The target was the bacterial transcription elongation factor GreA.

Target sequence: MDNHNDKIQFTPSGLEELKTELTELKDLKLPSAIERVARARDFGDLSENAEYHAAKEELSFIEGRLEELEDIIAKAQVVGSPSHGSIDIGCKVTIDLNGSEHTYEIVGDWEADPLKKKISHTSPLGQALLGKKKGESVEFEAPAGKVVYKIKKIH

Starting antibody Fv, with heavy (HC) and light (LC) chains each numbered sequentially: VH: QVQLVQSGAEVKKPGASVKVSCKASGYTFTNYNMHWVRQAPGQGLEWMGYIYAGDGTKKYAQNFQDRVTMTRDTSISTAYMELSRLRSDDTAVYYCARLKYIDLYFAGFEYWGQGTTVTVSS VL: DIVMSQSPSSLSASVGDRVTITCKSSQSLKEEGFPRDYLAWYQQKPGKSPKLLIYWADTLDSGVPDRFSGSGSGTDFTLTISSLQPEDFATYYCQQLLSGLTFGQGTKLEIK

A model of the two together, with the target as the first chain:
Amino acid sequence: MDNHNDKIQFTPSGLEELKTELTELKDLKLPSAIERVARARDFGDLSENAEYHAAKEELSFIEGRLEELEDIIAKAQVVGSPSHGSIDIGCKVTIDLNGSEHTYEIVGDWEADPLKKKISHTSPLGQALLGKKKGESVEFEAPAGKVVYKIKKIH
Amino acid sequence: QVQLVQSGAEVKKPGASVKVSCKASGYTFTNYNMHWVRQAPGQGLEWMGYIYAGDGTKKYAQNFQDRVTMTRDTSISTAYMELSRLRSDDTAVYYCARLKYIDLYFAGFEYWGQGTTVTVSS
Amino acid sequence: DIVMSQSPSSLSASVGDRVTITCKSSQSLKEEGFPRDYLAWYQQKPGKSPKLLIYWADTLDSGVPDRFSGSGSGTDFTLTISSLQPEDFATYYCQQLLSGLTFGQGTKLEIK
């Protein structure tokens, strides 16, 4: 059994967000969806009842999402704050790119969101940043071109 | 204001070479990649490759690998694309283009030169 | 190389029409660890350079009217113009930026 290939890495806050979503699904959305199906069943012929079919579709979606989240959480591995002086998952990193400073958080795949400045540690960009230290220039070659930036600060 | 200004139209015979220039302004030239894209008459767009202006790192599309050379002169903020052993089907408009970045991620080609018409005929 | 296939190759429409153009890639345009698709849409008018409309499949570039929208994920993508204007008659291209930066063949949108 491969021990590291089965785990999904999260920051503490990222895992907590997932657990919050799971709790909302289990405690609020799933019971509501079940009740909606039951109520729709009471209003007539099920084969032509558009609300019944819509309610079943919603229930199926919620059940699928719940199973997905349970599996992800079961595989989750929380990573702590990184050590001094080098970039690891959980770091916030300030870089100088093209004369501008940008700050990113290195996160797990589930949490990645370029609009929120969250970079997955498994992405090519994340891999290029891992292990780097303040003051280093980092070169990254992507299919669309070369990117060069300097590590200004690791938080 | 980002501007990409290309050299003028060229007429060439089969077997010759052509070198198209692209002068950049409005940004730090050495921090970015310059791409080349061509368009044959009545046809679609074809990516040719890029050069990173900072150190000259290059990547060429497979179809052009053995005939294209991309260079730059950082003292005048100018990129060059040279295509050798020209054929009649190399007749096209040649564009330089630069990507838009959202932080460290590539978005799409936001900035384009005006295009350089290269005509290859006997 | 990732092959990009657009359809239709040409389309006639009237001002005010809703128009859709499709683009299919030969493989997924998702990169590991990136939650968006590396897919862009361009508009090109005769004698002009292409203009970026949409990137990451569904994100509108700055200054592009909101009648343009993009959708799709993985290998199947759609550009929609919700209410066609006279200035929208042009050729439209999709492009992938994951590997080799290939373009679709283009879709010419003409006035009916």

All structures and outcomes described here came from computation, and none was measured.

## Trial 1: LC K30S

LC Lys30, in CDR-L1, had no stable contact with GreA. Changing it to serine left predicted affinity about the same, and the starting design remained the incumbent. Serine found no partner either.

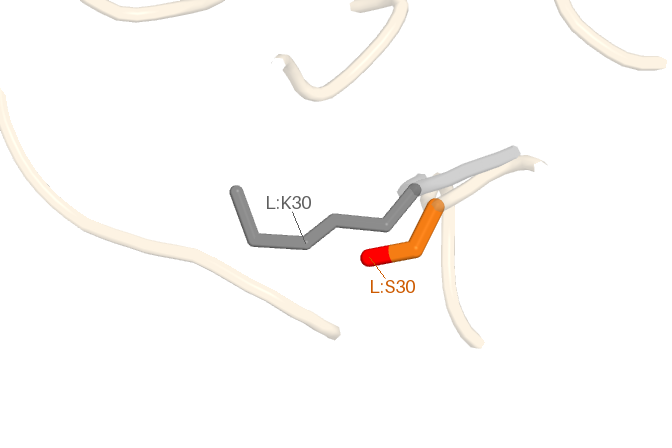
LC K30S, with no target residue near enough to draw; close-ups show old side chains in gray, new ones in orange and target residues in blue. These views use one predicted model apiece and draw its polar contacts as dashes; only those that persist from model to model count as bonds in the text.

## Trial 2: LC R36Y

LC Arg36, also in CDR-L1, only grazed GreA's Pro114 and Leu115. Tyrosine was predicted to improve binding and was kept. It hydrogen-bonded to target Asp113 and lay against Pro114, while LC Glu32 gained contact with target Thr122. A ring bearing a hydroxyl probably suited this loop, where a proline adjoins a carboxylate.

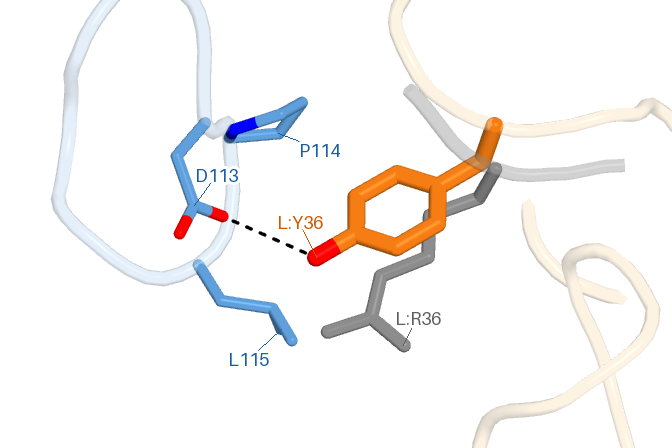
LC R36Y with target Asp113, Pro114 and Leu115.

## Trial 3: HC Y52W

HC Tyr52, in CDR-H2, rested on Lys146 and Val148 of a target strand. With tryptophan, predicted affinity was lower, so tyrosine stayed. The larger ring touched the same residues, leaving the loss unexplained.

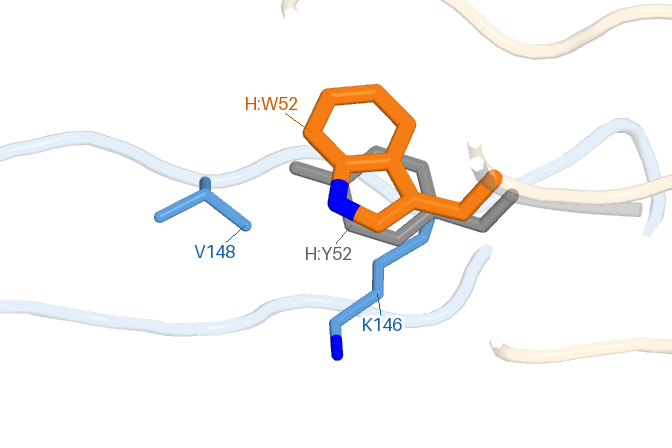
HC Y52W with target Lys146 and Val148.

## Trial 4: HC Y105N and LC F34Y

HC Tyr105, in CDR-H3, covered target Pro114, Ile119 and Leu125, and LC Phe34, in CDR-L1, met the same proline. The pair was expected to reduce affinity greatly and was dropped. The variant could not be placed reliably on GreA, so its contacts were unknown. Losing a ring from this hydrophobic patch was a plausible cause, though neither substitution was tested alone.

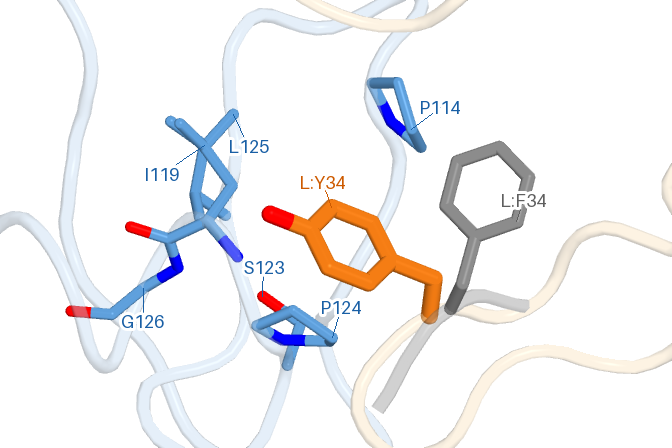
LC F34Y, superposed on the earlier design's pose, with target residues including Pro114, Ile119, Pro124 and Leu125.

## Trial 5: LC E32R and LC G100E

LC Glu32, in CDR-L1, leaned on target Thr122, while LC Gly100, in CDR-L3, had no consistent partner. Together the substitutions were predicted to boost binding, and both entered the incumbent. The arginine still met Thr122, and the new glutamate just brushed target Pro143. These contacts did not account for the gain.

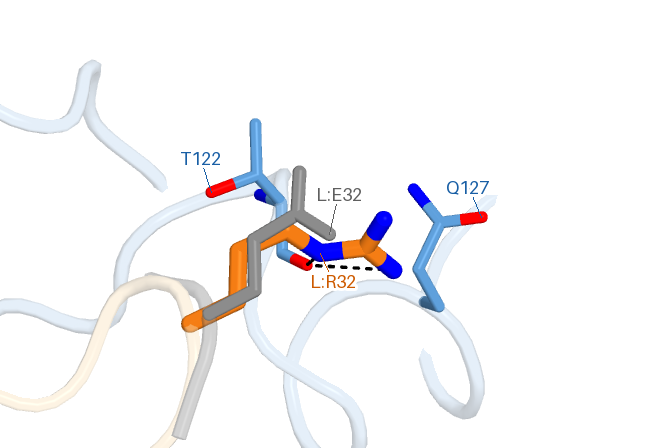
LC E32R with target Thr122 and Gln127.

## Trial 6: HC Y101Q and LC S99R

HC Tyr101, in CDR-H3, skimmed target Val147, as LC Ser99, in CDR-L3, did target Pro143. Predicted affinity was higher with the pair, which was carried forward. The glutamine lightly touched GreA's Leu97, Asn98 and Val147, and the arginine stayed at the edge of Pro143. Such marginal contacts offered no clear cause.

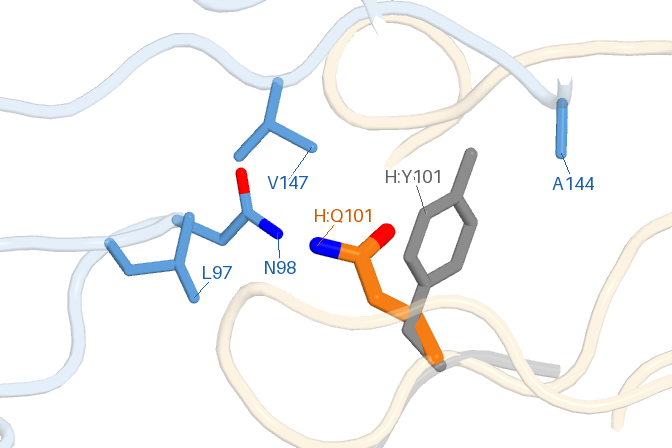
HC Y101Q with target Leu97, Asn98, Ala144 and Val147.

## Trial 7: HC L104P and LC L97Y

HC Leu104, in CDR-H3, nestled among GreA's Ile95, Leu97, Tyr104, Leu125 and Tyr149. LC Leu97, in CDR-L3, grazed target Pro143 and Ala144. The combination was predicted to impair binding and was discarded.

The proline met target Tyr104, Ile119 and Leu125 but missed the rest of the pocket, and the new tyrosine only brushed Ala144. Neighboring HC Asp103 traded its hydrogen bonds to target His102 and Tyr104 for a backbone bond with the latter. Proline may have underfilled the pocket and bent the loop, although the LC substitution could have contributed.

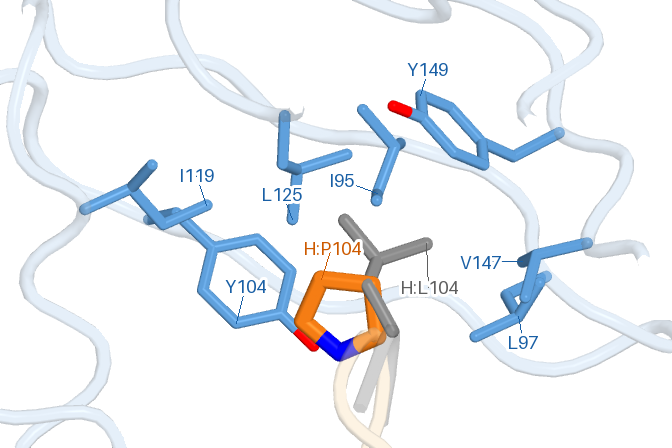
HC L104P with target residues including Ile95, Leu97, Tyr104, Leu125 and Tyr149.

## Trial 8: HC D55E and HC F106Y

HC Asp55, in CDR-H2, formed a salt bridge with target Lys146 near the like-charged Glu139. HC Phe106, in CDR-H3, lay across target Ala142, Ala144, Gly145 and Val147. These substitutions were predicted to diminish binding, and the incumbent stood.

Glutamate kept both charge interactions. Tyrosine hydrogen-bonded to the Lys146 backbone but lost Ala142. Elsewhere, HC Lys59 gained a salt bridge to target Glu141, and HC Asp103 lost its hydrogen bond to target Tyr104. The hydroxyl may have displaced the ring, but its effect was not isolated.

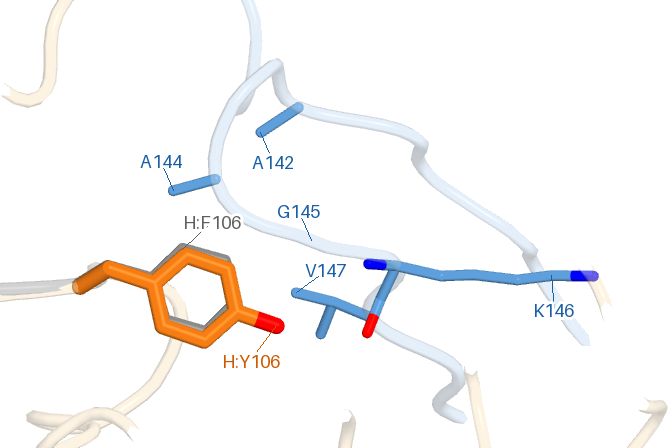
HC F106Y with target Ala142, Ala144, Gly145, Lys146 and Val147.

## Trial 9: HC D55N

HC Asp55, beside target Lys146 and Glu139, was next changed to its neutral amide. Predicted binding hardly moved, and aspartate was retained. Asparagine only grazed both residues, so the lost attraction and the relieved repulsion may have canceled.

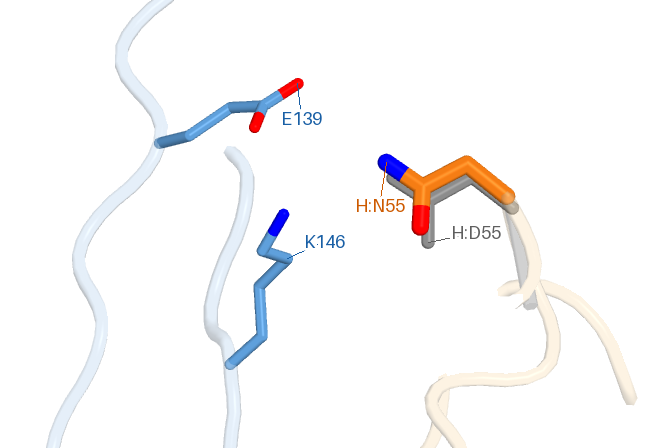
HC D55N with target Glu139 and Lys146.

## Trial 10: HC N31S

HC Asn31, in CDR-H1, sat against target Asn98. Serine was expected to leave affinity much as it was and was not adopted. It preserved the contact, which apparently did not require the amide.

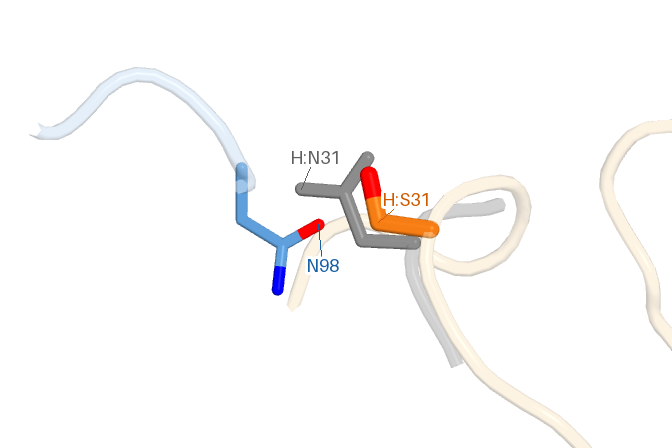
HC N31S with target Asn98.

## Trial 11: LC E100V

LC Glu100 made glancing contact with target Pro143. Predicted affinity was similar with valine, so glutamate stayed. Valine was equally peripheral, suggesting that the charge here mattered little.

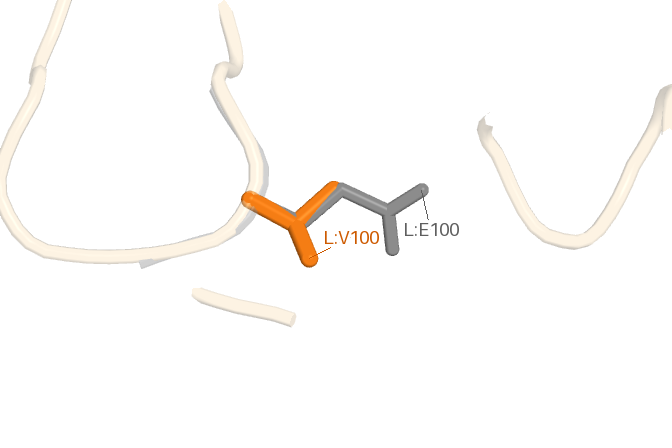
LC E100V, with no target residue close enough to show.

## Trial 12: HC F106V

HC Phe106 spanned target Ala142, Ala144, Gly145 and Val147. Valine was expected to reduce affinity and was rejected. It scarcely reached Ala144, and LC Tyr36 also lost its hydrogen bond to target Asp113. A short, branched side chain probably could not cover this loop of small residues as the flat ring had.

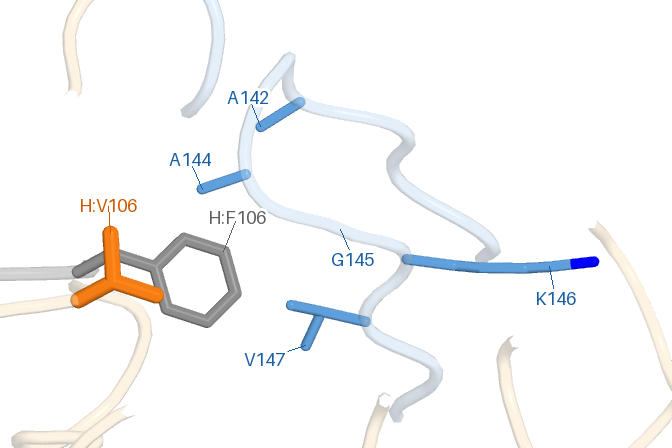
HC F106V with target Ala142, Ala144, Gly145, Lys146 and Val147.

## Trial 13: HC N33Q and LC Y36R

HC Asn33, in CDR-H1, touched target Gly145 and hydrogen-bonded to the Lys146 backbone. LC Tyr36 bonded to target Asp113 and covered Pro114 and Leu115. Predicted affinity was lower for this variant, and neither substitution was kept.

Glutamine held the old contacts and added packing against Lys146. Arginine formed a salt bridge with Asp113 but gave up Pro114 and Leu115. Given trial 2, the reversion was the likelier cause, with a charge pair failing to replace the ring's packing.

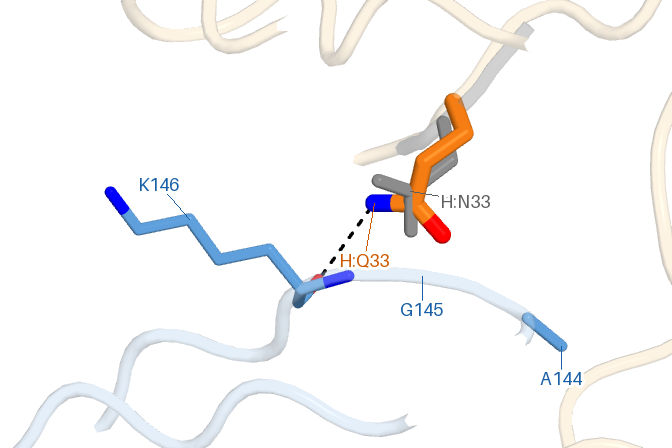
HC N33Q with target Ala144, Gly145 and Lys146.

## Trial 14: HC Y32H

HC Tyr32, in CDR-H1, by now only skimmed target Asn98. Histidine made no appreciable difference to predicted binding, and the incumbent was unchanged. It had no persistent contact, but there was probably little to lose.

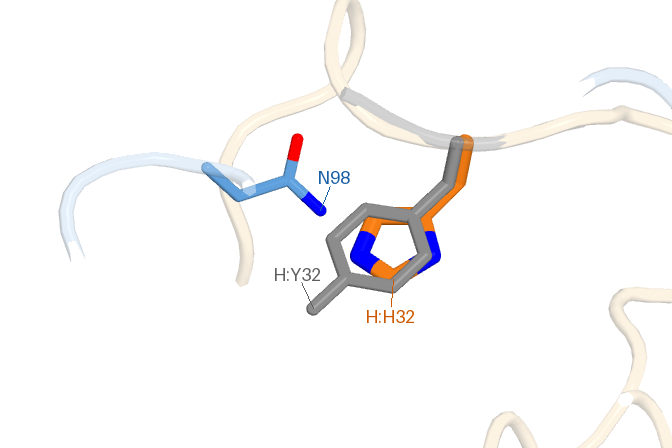
HC Y32H with target Asn98.

## Trial 15: HC L99V and HC D103Q

In CDR-H3, HC Leu99 rested on target Ala144, while HC Asp103 hydrogen-bonded to GreA's His102 and Tyr104 and formed a salt bridge with Lys117. Predicted affinity stayed about level, and the pair was not retained.

Valine nearly lost Ala144. Glutamine gave up the salt bridge but packed against His102 and Tyr104, still bonding to the latter. New contacts, HC Phe106 with target Lys146 and LC Leu101 with target Pro143, may have compensated.

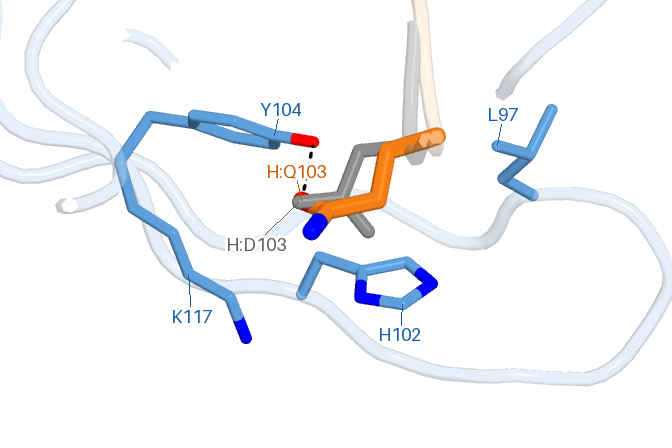
HC D103Q with target Leu97, His102, Tyr104 and Lys117.

## Trial 16: HC Y105F and LC G33R

HC Tyr105 lay on target Pro114, Ile119 and Leu125. LC Gly33, in CDR-L1, was just within reach of target Asp109, Ala112, Ser120, Thr122 and Ser123. The pair was predicted to impair binding severely, so the incumbent stood.

Arginine contacted Ser120 and formed a salt bridge with Asp109, but phenylalanine lost Leu125. LC Arg32 also left Thr122, and HC Asp103 lost its hydrogen bond to target Tyr104. Crowding at the former glycine or removal of the hydroxyl could have been responsible; the trial did not separate them.

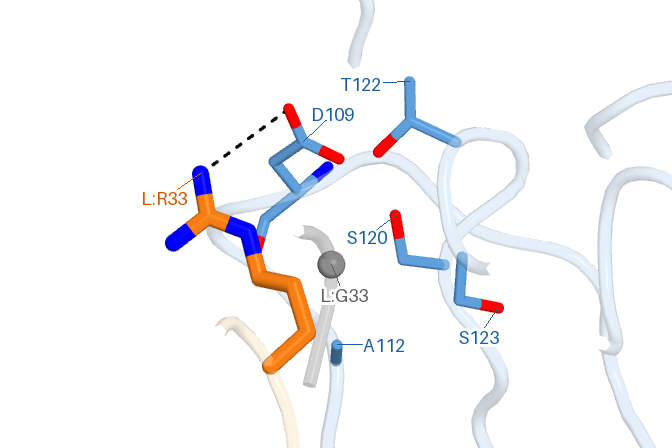
LC G33R with target Asp109, Ala112, Ser120, Thr122 and Ser123.

## The final design and what GreA favored

The best design was that of trial 6, carrying HC Y101Q and LC E32R, R36Y, S99R and G100E. Its predicted affinity was far higher than the starting design's, and its interface was modeled with confidence.

Final sequence: VH: QVQLVQSGAEVKKPGASVKVSCKASGYTFTNYNMHWVRQAPGQGLEWMGYIYAGDGTKKYAQNFQDRVTMTRDTSISTAYMELSRLRSDDTAVYYCARLKQIDLYFAGFEYWGQGTTVTVSS VL: DIVMSQSPSSLSASVGDRVTITCKSSQSLKERGFPYDYLAWYQQKPGKSPKLLIYWADTLDSGVPDRFSGSGSGTDFTLTISSLQPEDFATYYCQQLLRELTFGQGTKLEIK

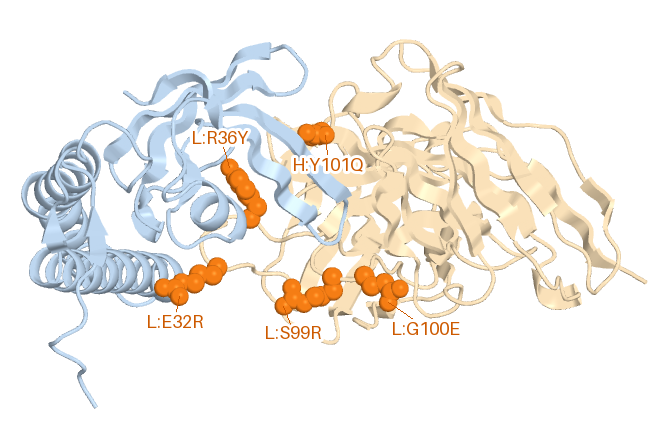
The final complex, with GreA in pale blue, the antibody in pale orange and side chains that differ from the start as orange spheres.

The predictions favored a hydrophobic CDR-H3: HC Leu104 in the pocket lined by target Ile95, Leu97 and Tyr149, HC Tyr105 over target Pro114 and Leu125, and HC Phe106 across the target's Ala142 to Val147 stretch. Of these, only HC Phe106 was varied alone. They also favored tyrosine over arginine at LC 36, combining packing with a hydrogen bond, and tyrosine over tryptophan at HC 52.

HC 31, 32 and 55 and LC 30 and 100 tolerated the substitutions tried, as did HC 99 and 103 together. The predictions argued against shrinking HC Phe106 and, from paired substitutions only, against proline at HC 104, replacing HC Tyr105, a hydroxyl at HC 106 or bulk at LC Gly33. New salt bridges did not rescue predicted binding in variants that lost hydrophobic packing.